Researcher: An aspartate sits at the edge of a patch rich in prolines and leucines on our target, a hydrogenase maturation protease from Bacteroidota. The binder is a helical miniprotein of 75 residues.

Target: MLSPLSKLLNNPPGEILFVGIGNILRSDDGVGVYISNHIRPSEFISSLTVETSIENYIGKINKSDPGILILIDCVDFGQKPGYIELVPADKLTDLTFHTHNISLKKISELFNMPVLILGIQPVNTSFGEELTPVIKKTASIVLNLINKG

Starting binder: MSEAQRASRAEVGLYDLLGIDPREQMKSPVGRRRLVALFRRIMRRNSEAAAEAYFRELGLSPEEVERLKREVLAE

This is the structural model for those sequences.
Amino acid sequence: MLSPLSKLLNNPPGEILFVGIGNILRSDDGVGVYISNHIRPSEFISSLTVETSIENYIGKINKSDPGILILIDCVDFGQKPGYIELVPADKLTDLTFHTHNISLKKISELFNMPVLILGIQPVNTSFGEELTPVIKKTASIVLNLINKG
Amino acid sequence: MSEAQRASRAEVGLYDLLGIDPREQMKSPVGRRRLVALFRRIMRRNSEAAAEAYFRELGLSPEEVERLKREVLAE
Repeated sequence: MLSPLSKLLNNPPGEILFVGIGNILRSDDGVGVYISNHIRPSEFISSLTVETSIENYIGKINKSDPGILILIDCVDFGQKPGYIELVPADKLTDLTFHTHNISLKKISELFNMPVLILGIQPVNTSFGEELTPVIKKTASIVLNLINKG
Repeated sequence: MSEAQRASRAEVGLYDLLGIDPREQMKSPVGRRRLVALFRRIMRRNSEAAAEAYFRELGLSPEEVERLKREVLAE
């Protein structure tokens, strides 16, 4: 599932900007924020944590002009919890997802570079300040891949 | 291979990896805006000629490439 991400990381197309989206007070909905806060910047990798306010960062992101934008967020793929996939933002609605996915697609159209969603299927998004064990494990796998030099 | 050639090839590889057809991108305002930004990045990192060659290799016509260049220069 993460082979496309590995390929990008091994042959970066310019700067890759990871953007952490989510609500840290809603259990697994905080996973994007958790990941972006733990990414180690490098020559071709940077991160930005926007939580629930990505619309406030459109201008800043476009001005910084990364080669590719990877939004990290919870996505309901209709798969088992912990499922993860890297999906072009313009194809989210083709996967028959809930209203949240439609909102991400519309916002993504405001960016001046290709946009991918690194989507993670949650266990739950009820009130809670911690990731579930399954999602914490998934986040660790992603971070090991991104932070491996 | 020069640094410019490596950068251009990396960006070509991205579109192939993502399954994005540049000719389809020319058909929409969002797609065109992104191709203009890509043209500008290649031009700034390499040259105007390198950007033109890159898009010609992607299958854009000379007229389409000139349109992208005009939009970059109008910015």

How do the two meet?

Modeller: All structures and outcomes here come from comparing computed predictions, and none is measured. On binder helix 1, Leu14, Tyr15, Leu17 and Leu18 cover the largely nonpolar patch. On helix 3, Arg33 and Arg34 hydrogen-bond to the target's backbone between Ser108 and Met113, while Arg41 pairs with that aspartate, target Asp65. Each design is compared with the parent sequence, meaning the best one so far.

Researcher: What does Leu17→Phe + Glu75→Gln do for the binder?

Modeller: It is predicted to strengthen binding, and both substitutions enter the parent sequence. Phe17 keeps leucine's contacts with target Lys7 and Leu8 and also reaches Pro4, while binder Ala10 settles against target Pro13. Position 75, at the binder's tail, has no lasting contact either way. The larger ring is the likelier cause, though it isn't tested alone.

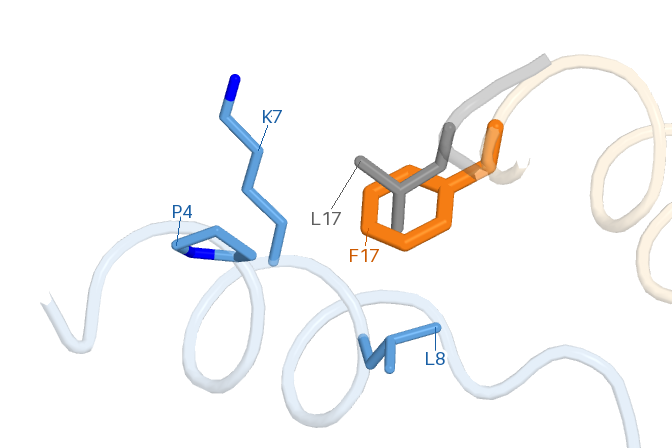
Leu17→Phe, with the old side chain in gray, the new one in orange, and target Pro4, Lys7 and Leu8 in blue. Each close-up shows one of several predicted models, with close polar atoms joined by dashes; some don't hold up in repeat predictions, and the text doesn't count them.

Researcher: And Leu14→Val + Arg33→His?

Modeller: That design ranks far worse, with no reliable placement on the target. In the parent sequence, Leu14 lies against target Pro13 and Ile68, and Arg33 hydrogen-bonds to target Asn112 and the backbone of Glu109. Both replacements are shorter and may fall short of those partners.

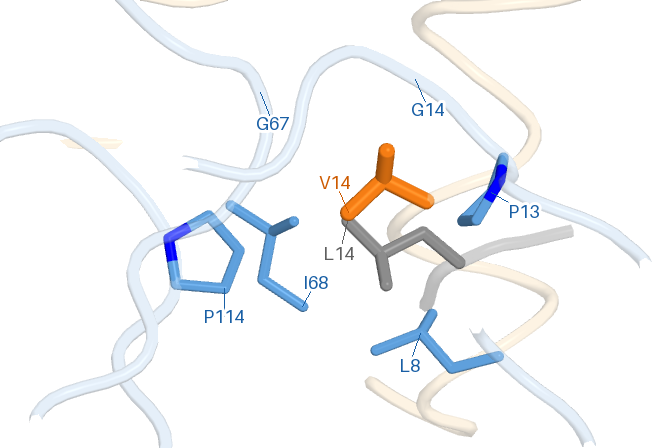
Leu14→Val near target Pro13, Ile68 and Pro114.

Researcher: How about Arg33→Glu + Arg34→Gln?

Modeller: Predicted binding weakens sharply, and the pose becomes uncertain. Binder Arg34 normally donates hydrogen bonds to the backbone of target Ser108, Phe111 and Met113, alongside those from Arg33. Backbone carbonyls need donors, which glutamate's side chain cannot supply and glutamine offers with less reach. Either loss could matter.

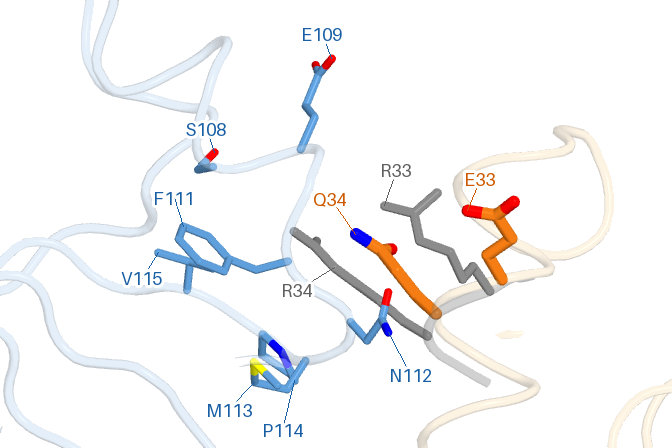
Arg33→Glu + Arg34→Gln laid onto the earlier pose, beside target Ser108, Glu109, Phe111, Asn112 and Met113.

Researcher: What happens with Leu14→Glu + Ile20→Phe?

Modeller: It ranks far worse, and no convincing complex forms. Glutamate would put a charge against nonpolar target Pro13 and Ile68, where shedding water is costly. Ile20, in a binder loop, only grazes target Pro114, but a bulky ring there could also contribute.

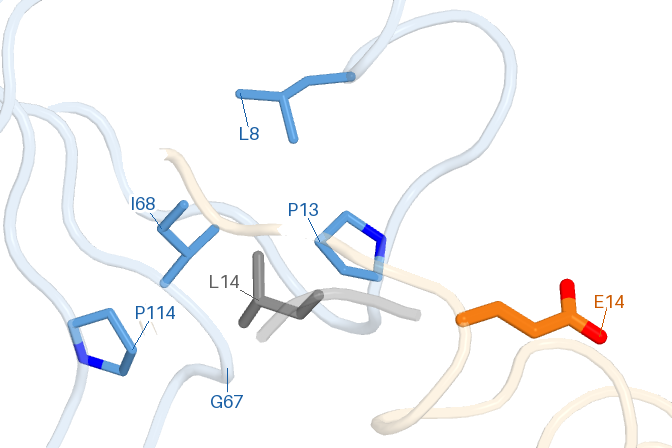
Leu14→Glu laid onto the earlier pose, near target Leu8, Pro13 and Ile68.

Researcher: What about Arg41→Leu alone?

Modeller: This is predicted to weaken binding greatly. Binder Arg41 lies against target Asp65 and forms a salt bridge with it. Leucine has no charge to offer, which probably explains why the binder no longer finds a definite position.

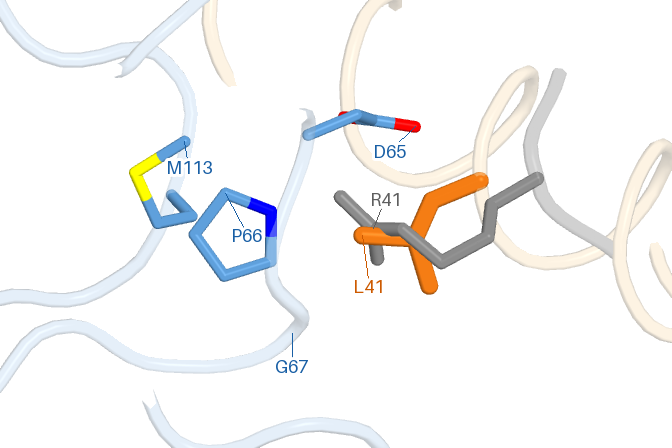
Arg41→Leu laid onto the earlier pose, near target Asp65, Pro66 and Gly67.

Researcher: And its neighbour, Ile42→Thr?

Modeller: The design ranks better, so Thr42 joins the parent sequence. Neither isoleucine nor the smaller, more polar threonine consistently touches the target from this spot on helix 3, so the contacts don't explain the gain.

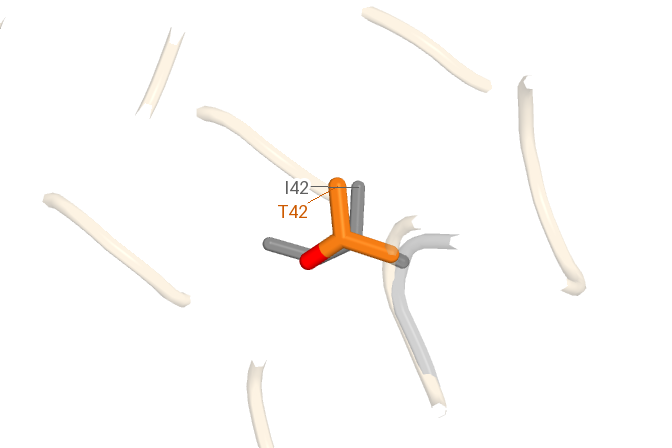
Ile42→Thr, with no target residue near enough to draw.

Researcher: How does Leu14→Gln fare?

Modeller: It ranks worse. Glutamine still meets target Pro13 and Ile68, and binder Tyr15 picks up contact with target Pro114. A polar amide probably suits this nonpolar surface less well than leucine, even when it touches the same residues.

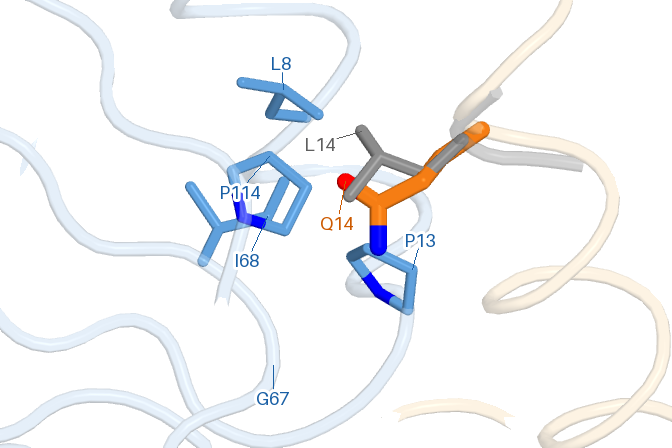
Leu14→Gln among target Pro13, Ile68 and Pro114.

Researcher: What does Arg41→Thr give?

Modeller: Much weaker predicted binding, without a trustworthy pose. Threonine can form hydrogen bonds, but it is short and neutral, and apparently cannot stand in for the salt bridge to target Asp65.

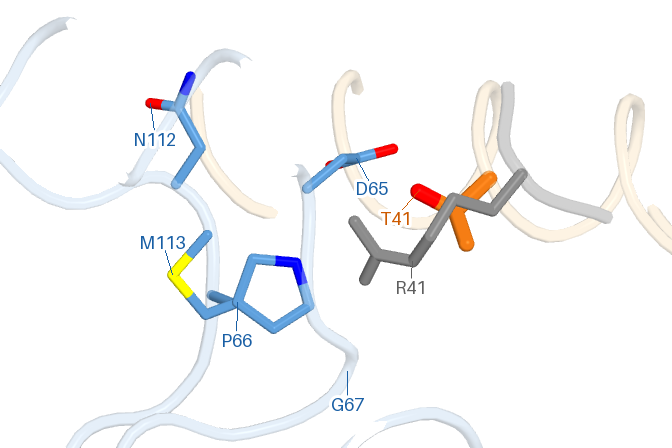
Arg41→Thr laid onto the earlier pose, near target Asp65, Asn112 and Met113.

Researcher: And Glu11→Asp + Phe17→Asn, both on helix 1?

Modeller: Together they rank far worse, leaving the binder's placement unresolved. Binder Glu11 rests on target Pro13 and Gly67 in the parent sequence, and Phe17 covers target Pro4, Lys7 and Leu8. Aspartate shortens one side chain and asparagine swaps a broad ring for a small amide, so packing may suffer at either place.

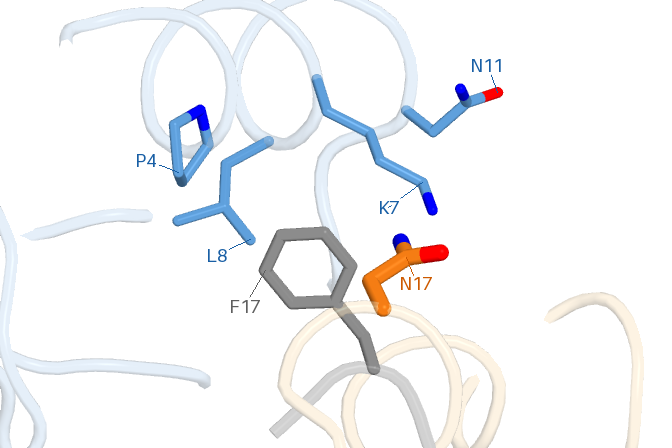
Phe17→Asn beside target Pro4, Lys7, Leu8 and Asn11.

Researcher: What about Arg41→Ala?

Modeller: It ranks far worse and yields no dependable complex. Alanine removes both the packing and the charge pairing with target Asp65. Since it is small and favors helices, this points to the loss of arginine's interactions more than to crowding by a replacement.

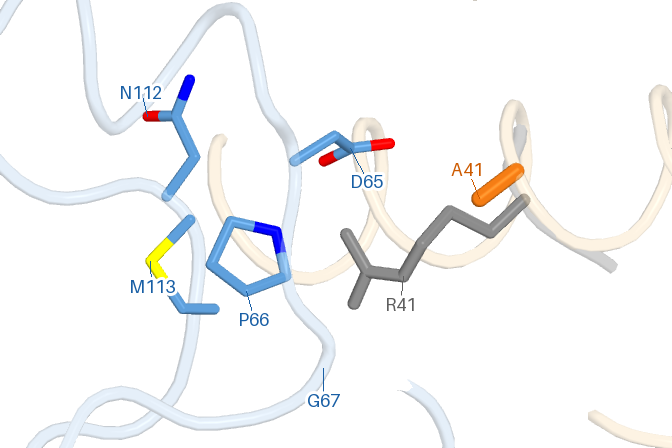
Arg41→Ala laid onto the earlier pose, near target Asp65, Pro66 and Gly67.

Researcher: How does Ile20→Trp + Arg34→Ser compare?

Modeller: The pair is predicted to weaken binding severely, and no clear docking emerges. Serine is probably too short for the hydrogen bonds that binder Arg34 makes to target Ser108, Phe111 and Met113. Binder Ile20 has no stable contact at this stage, but tryptophan's bulk could do separate harm.

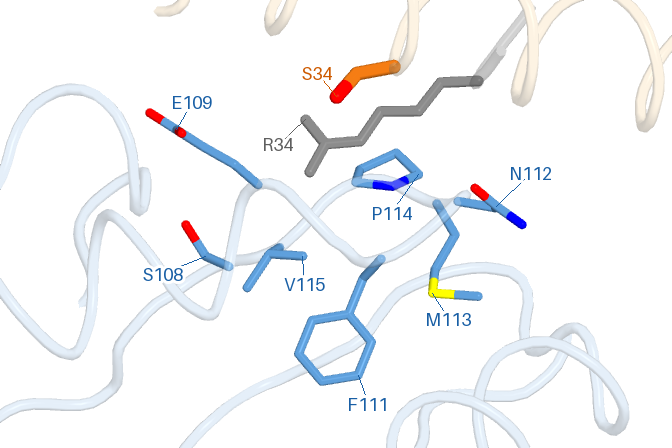
Arg34→Ser beside target Ser108, Phe111, Asn112 and Met113.

Researcher: And Ala10→Val + Leu18→Ile?

Modeller: That ranks far worse. Binder Ala10 only brushes target Pro12 and Pro13, whereas valine sits against Pro13. Binder residue 18 trades target Leu116 for Pro114. Elsewhere, binder Phe17 gains target Leu86 and Leu116, binder Arg41 gains target Gly67, and binder Glu11 loses target Pro13. Both new side chains branch close to the backbone and may shift how helix 1 sits, giving a poorer fit despite the new contacts.

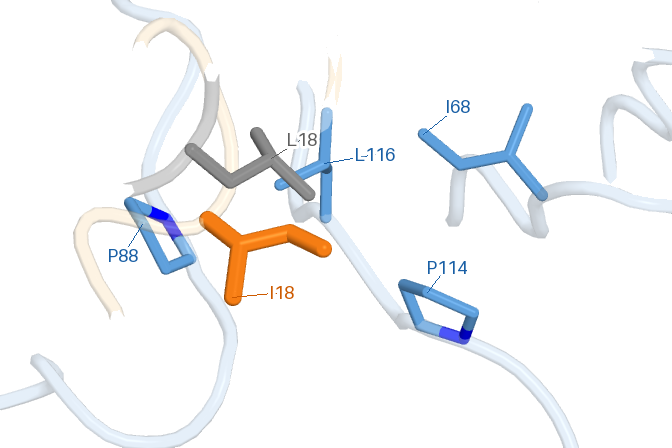
Leu18→Ile among target Ile68, Pro88, Pro114 and Leu116.

Researcher: What does Arg41→Glu do?

Modeller: Modelled binding weakens greatly, with no settled pose. The salt bridge gives way to a negative charge that would face target Asp65. Repulsion may add to the damage, but the neutral replacements also fare badly, so the missing arginine is the likely common cause.

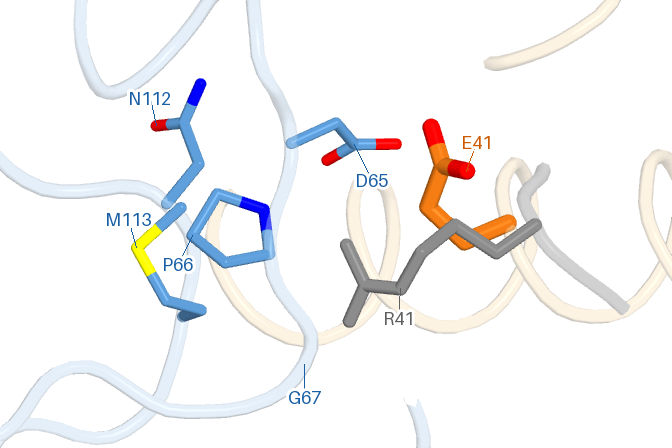
Arg41→Glu laid onto the earlier pose, near target Asp65, Gly67 and Asn112.

Researcher: What about Gln5→Glu, early in helix 1?

Modeller: It ranks far better and becomes the parent sequence. Neither side chain holds a contact with the target, but neighbouring binder Arg6 gains a hydrogen bond to the backbone of target Pro12. A negative charge near a helix's amino end often stabilizes it, so Glu5 may help indirectly by positioning Arg6.

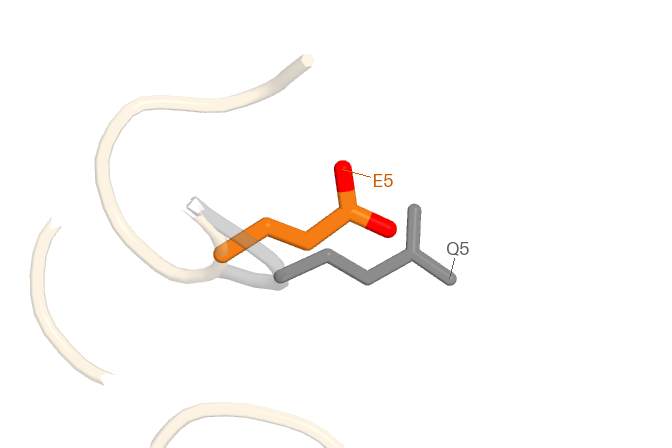
Gln5→Glu, with no target residue near enough to draw.

Researcher: And Ala7→Glu + Phe55→Leu?

Modeller: This design is predicted to strengthen binding, and both substitutions are kept. Binder Ala7 only skims target Pro12, Pro13 and Gly14, while the longer glutamate lies against Gly14 and Phe44. Binder Glu11 loses its contact with target Gly67. Position 55, on binder helix 4, makes no regular contact before or after. The added reach may explain the gain, but an effect of Leu55 on the fold can't be excluded.

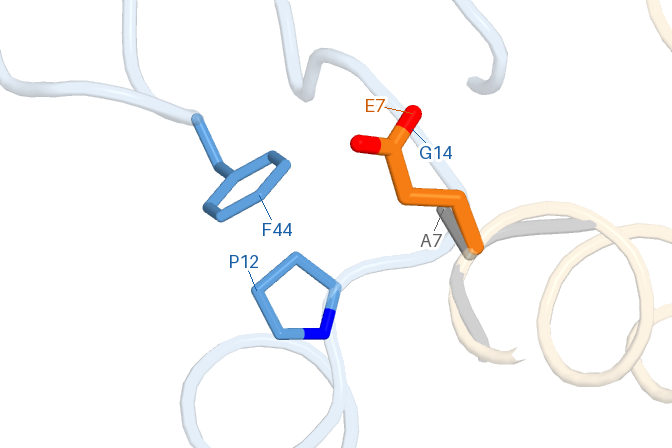
Ala7→Glu beside target Pro12, Gly14 and Phe44.

Researcher: How does Glu7→Arg fare?

Modeller: It ranks worse, so Glu7 stays. Arginine keeps the contacts with target Gly14 and Phe44 and adds a salt bridge to target Glu43, but binder Arg6 loses its packing against target Pro12. Adjacent arginines may disturb each other, and a salt bridge at the rim may be too little compensation.

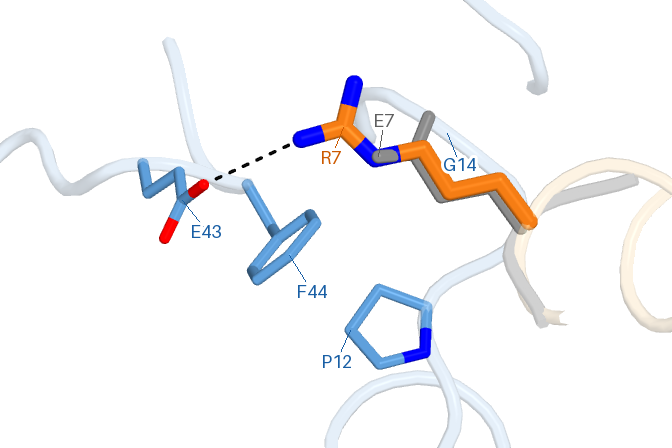
Glu7→Arg beside target Pro12, Gly14, Glu43 and Phe44.

Researcher: Which design is best overall?

Modeller: The one carrying Gln5→Glu + Ala7→Glu + Leu17→Phe + Ile42→Thr + Phe55→Leu + Glu75→Gln. It ranks far better than the start, and its interface is predicted with confidence.

Final binder: MSEAERESRAEVGLYDFLGIDPREQMKSPVGRRRLVALFRRTMRRNSEAAAEAYLRELGLSPEEVERLKREVLAQ

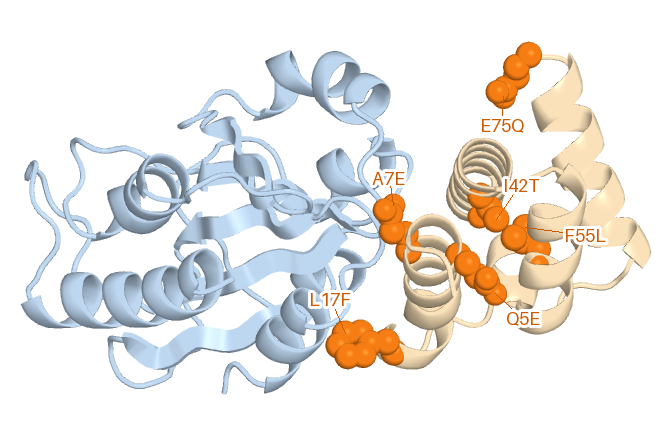
The final complex, with the target in pale blue, the binder in pale orange, and side chains that differ from the start as orange spheres.

Researcher: So what does this target want from a binder?

Modeller: The predictions favor a nonpolar face on helix 1: Leu14 against target Pro13 and Ile68, Phe17 over target Pro4, Lys7 and Leu8, and Leu18 on target Leu116. From helix 3 they favor long, positive hydrogen-bond donors. Arg41 opposite target Asp65 is the clearest case, while the evidence for binder Arg33 and Arg34 comes from paired substitutions.

Near the binder's start, they favor Glu5 beside an Arg6 that bonds to target Pro12, and glutamate over arginine at position 7. Binder Thr42 also helps, without steady contact. They argue against replacing the arginines at 33, 34 and 41, making the nonpolar face polar, and, less certainly, putting side chains that branch near the backbone at binder positions 10, 14 and 18.